How can a binder cover exposed hydrophobic side chains while also satisfying the polar groups around them? This site on the gammaproteobacterial cell division protein BolA poses that problem: its helices mix greasy and polar residues, a neighbouring strand offers backbone hydrogen bonds, and its loops carry histidines and an arginine. Our binder is a nanobody that approaches mainly through its CDR2 and CDR3 loops.

Target: MQANELQQVLESKLTDCQVIVNGDDGRHFEVIAIGEVFATLSPVKKQQHVYSGLNELISSGAVHAVQIRTYTPEQWKDAEKLRVG

Starting nanobody: QVQLQESGGGLVQAGGSLRLSCTTSGRTSSINQMSWFRQAPGEEREFVGAILVELGITYYADSVKGRFTISRDNAKNTFYLQMNSLKTEDTAVYYCAALVKTIFTIDADEMDYWGQGTQVTVSS

The two are predicted to dock like this:
Amino acid sequence: MQANELQQVLESKLTDCQVIVNGDDGRHFEVIAIGEVFATLSPVKKQQHVYSGLNELISSGAVHAVQIRTYTPEQWKDAEKLRVG
Amino acid sequence: QVQLQESGGGLVQAGGSLRLSCTTSGRTSSINQMSWFRQAPGEEREFVGAILVELGITYYADSVKGRFTISRDNAKNTFYLQMNSLKTEDTAVYYCAALVKTIFTIDADEMDYWGQGTQVTVSS
Repeated sequence: MQANELQQVLESKLTDCQVIVNGDDGRHFEVIAIGEVFATLSPVKKQQHVYSGLNELISSGAVHAVQIRTYTPEQWKDAEKLRVG
Repeated sequence: QVQLQESGGGLVQAGGSLRLSCTTSGRTSSINQMSWFRQAPGEEREFVGAILVELGITYYADSVKGRFTISRDNAKNTFYLQMNSLKTEDTAVYYCAALVKTIFTIDADEMDYWGQGTQVTVSS
């Protein structure tokens, strides 16, 4: 599965978030979810929110591995500055 | 530094149920994901399901979804695979596997620790 395909699927399922997906091997993905929703969620619930969009993709084998990071829009402004490399 | 031992395998009639156990010891607090795999004769290991330990989220392969359930007993350091509505095609050696890395994966070659396996045989 391609990173841009996963990004489109996740954005359609997680309508409260901007989603950025990185993955150069089509098997291991970094998922970055950005949304105000994360301001009010515990660390566990932030992860659960994003995993809720992945259920069918994991059970079908379309997604093999994933690492998830979540940000509020304010947190993302700071974090994206550090990712210039 | 994590040891896994499966138990509960055996012979069962089609349509029946069986519960497998995976007892963990050693550095069990480091386990981020516990997975079940199975291997039929002449086939590669197949992902059955997983639990993300801290998150409590479970995933299942399509072939077992709705019939199999993964659960955990923290007090006993034991994970379970409840197998219902068993079919002859479920006949395999079942393995539990632990991942101590902070990623989620369904790939067998990325698991950190394995049990020795327990045979499940489903007769028609």

Numbering runs sequentially along each chain and follows no antibody scheme. Each mutant is built on the best design so far, the incumbent, and compared with it. All structures and outcomes here are computed predictions, untested by experiment.

## Mutant T105L

Problem: What happens when T105L trades a CDR3 threonine for the larger, nonpolar leucine?

Solution: The mutant is predicted to bind worse. Both residues rest against target A65, but only threonine hydrogen-bonds to the backbone of target H64. The missing hydroxyl, the added bulk, or both may be responsible.

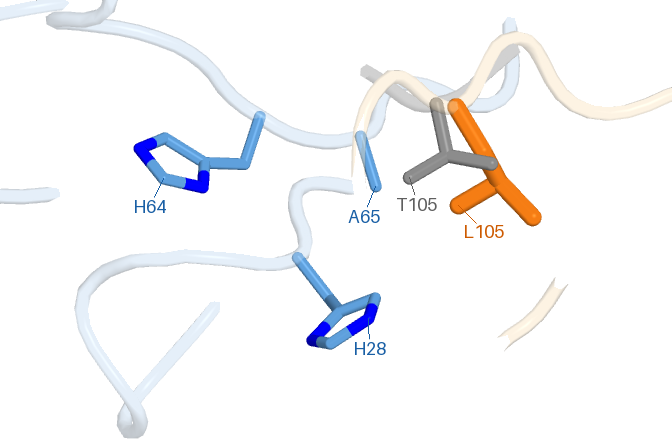
T105L is shown with the old side chain in gray, the new one in orange, and target H28, H64 and A65 in blue. Here and below, any dashes link polar atoms that lie close in one sampled model; some don't hold up in repeat predictions, and the text doesn't count them.

## Mutant I57D

Problem: How does a negative charge fare in CDR2, with I57D?

Solution: It underperforms in silico. Isoleucine lies against Q48 and Y51 on a target helix, a surface that aspartate probably covers poorly. The mutant cannot be placed reliably, so its contacts are unknown.

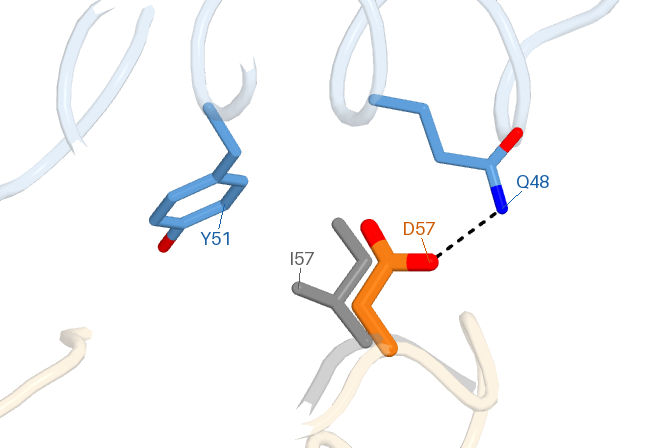
I57D is shown beside target Q48 and Y51.

## Mutant F104D

Problem: What if F104D replaces an aromatic ring in CDR3 with a carboxylate?

Solution: This is predicted to destabilize the complex severely. Phenylalanine touches target Y51, I58 and V66 while its backbone pairs with that of V66. No dependable structure emerges for the mutant, but burying a charge in this hydrophobic patch should be costly.

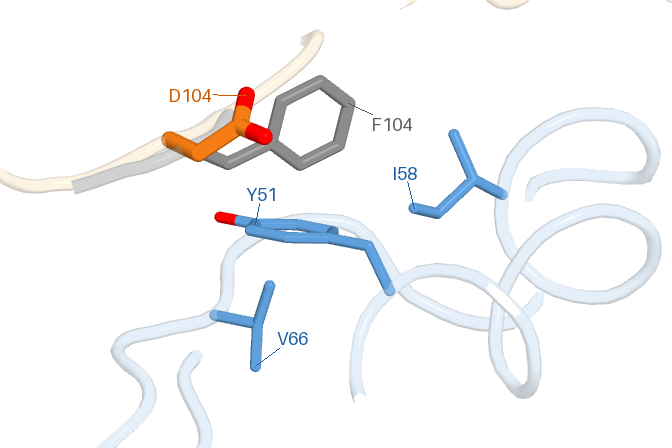
F104D is laid onto the earlier design's pose, with target Y51, I58 and V66.

## Mutant E110F

Problem: And the opposite kind of exchange in CDR3, acid to aromatic, with E110F?

Solution: By the model, this mutant is far less likely to bind. Glutamate lies against target H28 and hydrogen-bonds to it. The new arrangement is uncertain, though the result suggests that this histidine prefers a polar partner.

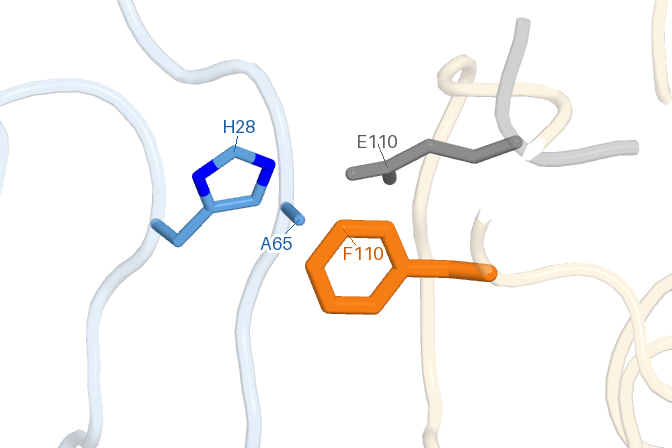
E110F appears with target H28 and A65.

## Mutant I106R

Problem: What does a long, positively charged side chain do in CDR3, with I106R?

Solution: The modelled interaction gets weaker. Isoleucine sits against target H64, and their backbones share a hydrogen bond. Arginine could in principle keep that bond, so its size or charge is the likelier trouble, but the model gives no trustworthy geometry to check.

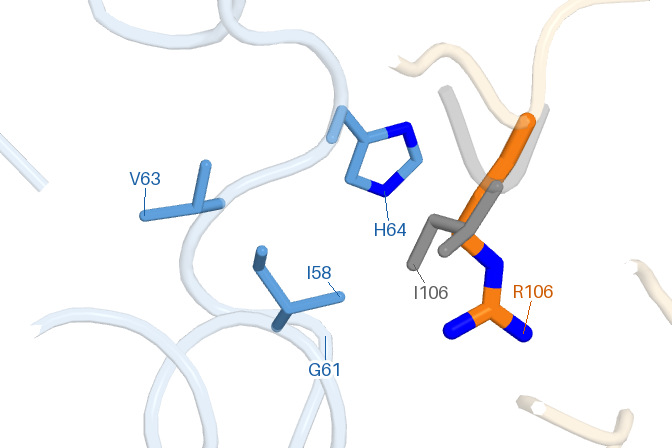
I106R is drawn among target I58, G61, V63 and H64.

## Mutant L52D

Problem: L52D keeps a branched shape in CDR2 but adds a charge; what follows?

Solution: Predicted binding is much worse. Leucine leans on target Y51, and a carboxylate would presumably gain little by shedding water to meet that ring. The mutant's own contacts remain unresolved.

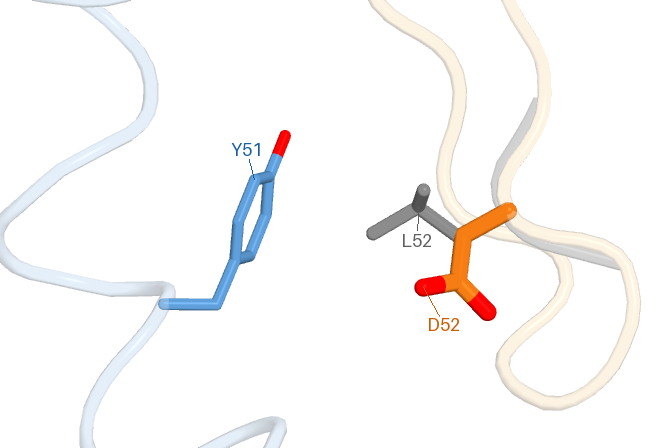
L52D is shown next to target Y51.

## Mutant I57Y

Problem: Does an aromatic ring suit CDR2, with I57Y?

Solution: This mutant underperforms in silico, and the starting design remains the incumbent. The model cannot say what replaces isoleucine's contacts with target Q48 and Y51. Since aspartate also loses here, the position seems to prefer a compact, nonpolar residue.

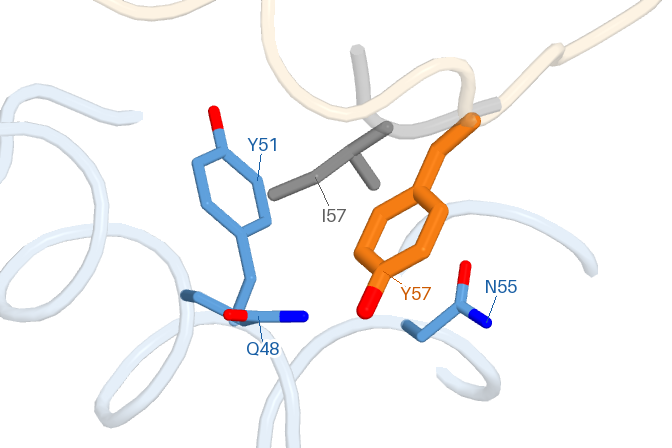
I57Y appears with target Q48, Y51 and N55.

## Mutant I103M

Problem: What comes of I103M, which makes a CDR3 side chain unbranched and more flexible?

Solution: It is predicted to stabilize the complex, and the mutant becomes the incumbent. Methionine touches target Q67, as isoleucine does, while binder framework residue K65 gains a hydrogen bond to target S59. Flexibility may improve the fit, but the local contacts do not explain the gain.

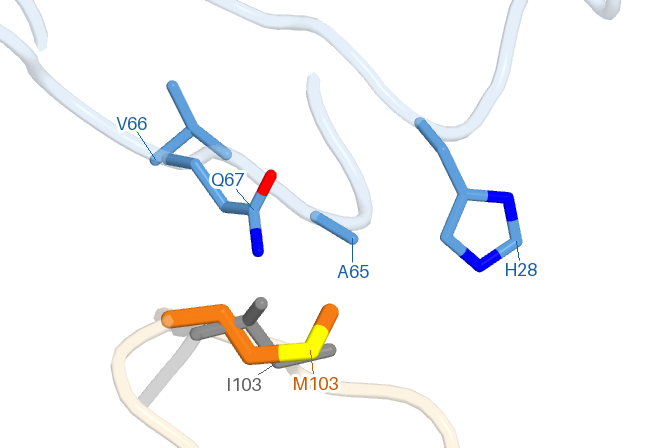
I103M is drawn with target H28, A65, V66 and Q67.

## Mutant T105S

Problem: T105S keeps the hydroxyl in CDR3 and removes a methyl group; does that matter?

Solution: The modelled interaction gets much weaker. Threonine bonds to the backbone of target H64 and rests on A65, whereas serine only grazes them. Binder L55 also loses target Q48, and binder F104 loses target Y51 while gaining A65. With leucine losing too, threonine's particular shape may help position the loop.

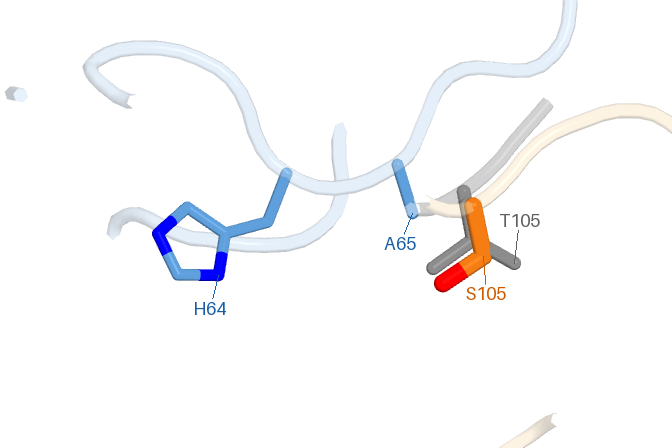
T105S is shown beside target H64 and A65.

## Mutant D107Y

Problem: What happens when D107Y exchanges a CDR3 acid for tyrosine?

Solution: The mutant is predicted to bind better and takes over as incumbent. Aspartate's salt bridge to target R27 goes, but tyrosine spreads across target R27, H64 and A65 and still hydrogen-bonds to H64. Binder D109 now pairs with R27, and binder F104 reaches H64. These gains apparently outweigh the hydrogen bonds lost by binder K65 and T105.

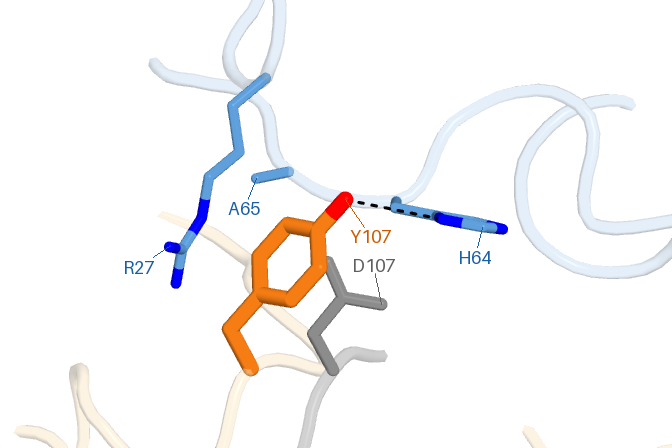
D107Y appears with target R27, H64 and A65.

## Mutant Y107H

Problem: How does a smaller polar ring compare at the same position, with Y107H?

Solution: It underperforms badly in silico. Histidine still touches and hydrogen-bonds to target H64 but misses R27 and A65, and binder I106 loses its backbone bond to H64. Tyrosine's advantage therefore seems to lie in its reach.

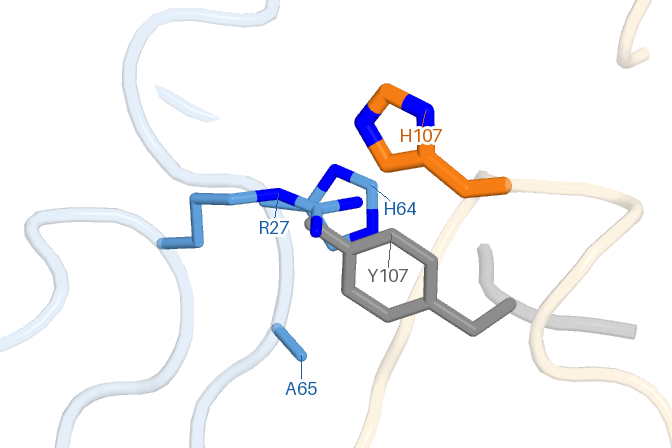
Y107H is drawn against target R27, H64 and A65.

## Mutant F104L

Problem: What if F104L keeps this CDR3 position hydrophobic but makes it aliphatic?

Solution: Binding becomes far less likely, by the model. Leucine retains target Y51, I58 and V66 and the backbone bond, but loses target H64. Binder L55 also leaves target Y51, and binder Y59 leaves target N55. New hydrogen bonds from CDR3 do not compensate, suggesting that the ring helps seat the wider interface.

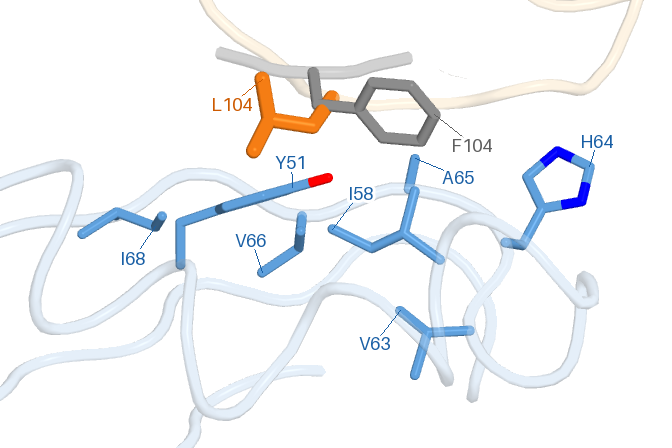
F104L is shown among target residues including Y51, I58, H64 and V66.

## Mutant D109E

Problem: What does lengthening a CDR3 acid by one carbon do, with D109E?

Solution: It is predicted to destabilize the complex. Aspartate's salt bridge with target R27 gives way to glutamate touching and hydrogen-bonding to target H64. The nanobody shifts, and although CDR2 finds new contacts, binder L52 and L55 both lose target Y51. The shorter acid probably suits the spacing to R27.

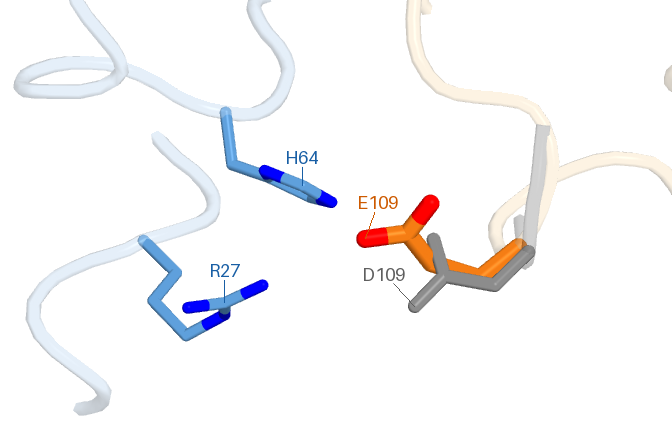
D109E is shown with target R27 and H64, the old binder laid onto the new pose.

## Mutant L52I

Problem: L52I moves a branch point in CDR2; what is the effect?

Solution: The mutant is predicted to bind worse. Either isomer touches target Y51, but binder F104 now loses that residue, and binder Y59 loses its hydrogen bond to target N55. Branching nearer the backbone may disturb the surrounding fit.

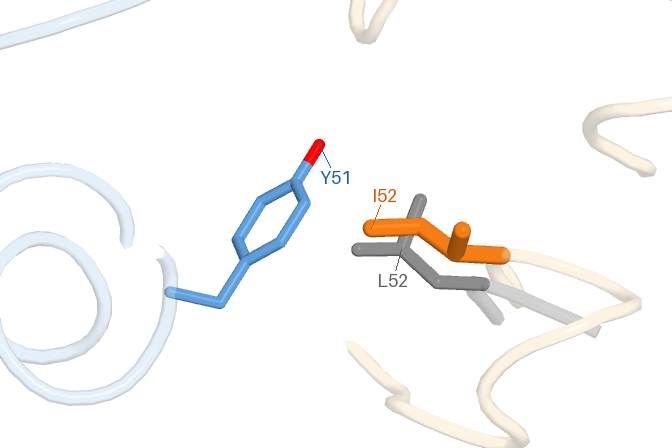
L52I appears beside target Y51.

## Mutant E110D

Problem: What does shortening a CDR3 acid by one carbon do, with E110D?

Solution: The modelled interaction gets stronger, and the mutation is carried forward. Aspartate keeps the contact and hydrogen bond with target H28, though it gives up a salt bridge that glutamate by now makes with target R27. Binder K65 gains a bond to the backbone of target S59, while binder Y59 stops leaning on target N55. This mixed exchange does not clearly explain the improvement.

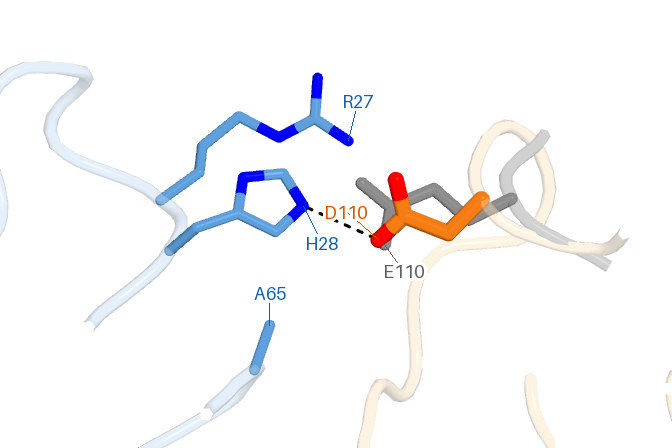
E110D is drawn with target R27, H28 and A65.

## Mutant F104R

Problem: Can arginine's flat, charged group stand in for a CDR3 ring, with F104R?

Solution: Predicted binding is far worse. Arginine keeps target Y51, I58 and V66 and the backbone bond, but loses target H64, and binder Y59 loses its bond to target N55. Leucine shares these losses, which points to shape, perhaps with an added cost for burying charge.

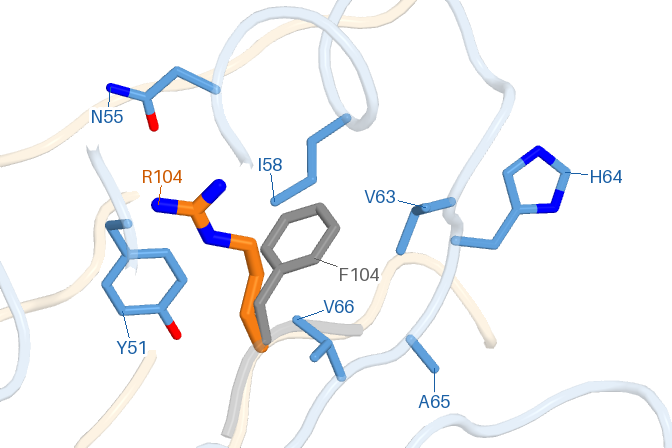
F104R is shown among target residues including Y51, N55, I58, H64 and V66.

## What this target wants

The best design is I103M/D107Y/E110D, which is predicted to bind far better than the start and has a confidently modelled interface.

Final nanobody: QVQLQESGGGLVQAGGSLRLSCTTSGRTSSINQMSWFRQAPGEEREFVGAILVELGITYYADSVKGRFTISRDNAKNTFYLQMNSLKTEDTAVYYCAALVKTMFTIYADDMDYWGQGTQVTVSS

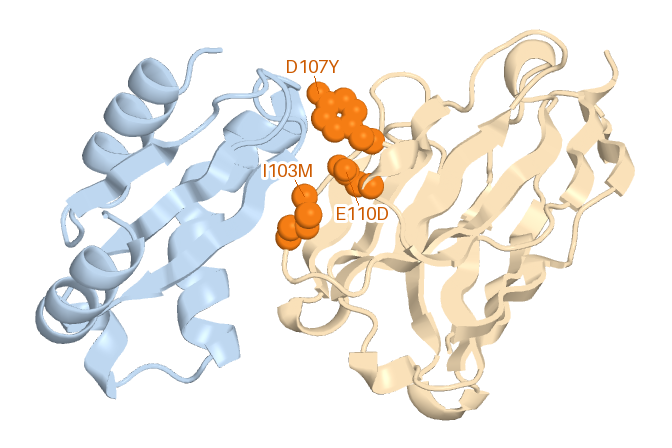
The whole final complex shows the target in pale blue and the binder in pale orange, with side chains that differ from the start as orange spheres.

The predictions favor a closely fitted hydrophobic cover for target Y51, made of leucines at binder positions 52 and 55, isoleucine at 57 and phenylalanine at 104. That phenylalanine spans the target's helices and strand, and every replacement tried is heavily penalized. Backbone bonds from binder F104 and I106 to target V66 and H64 align CDR3, with threonine preferred between them and methionine at 103.

At the polar rim, the predictions favor tyrosine at binder position 107 to cover target R27, H64 and A65, and short acids at 109 and 110 to meet target R27 and H28 respectively.

They argue against the charges tried at binder positions 52, 57, 104 and 106, and against aromatic bulk at 57 or 110. Mutations that look conservative also deserve caution, since a missing methyl group or a moved branch is enough to weaken predicted binding.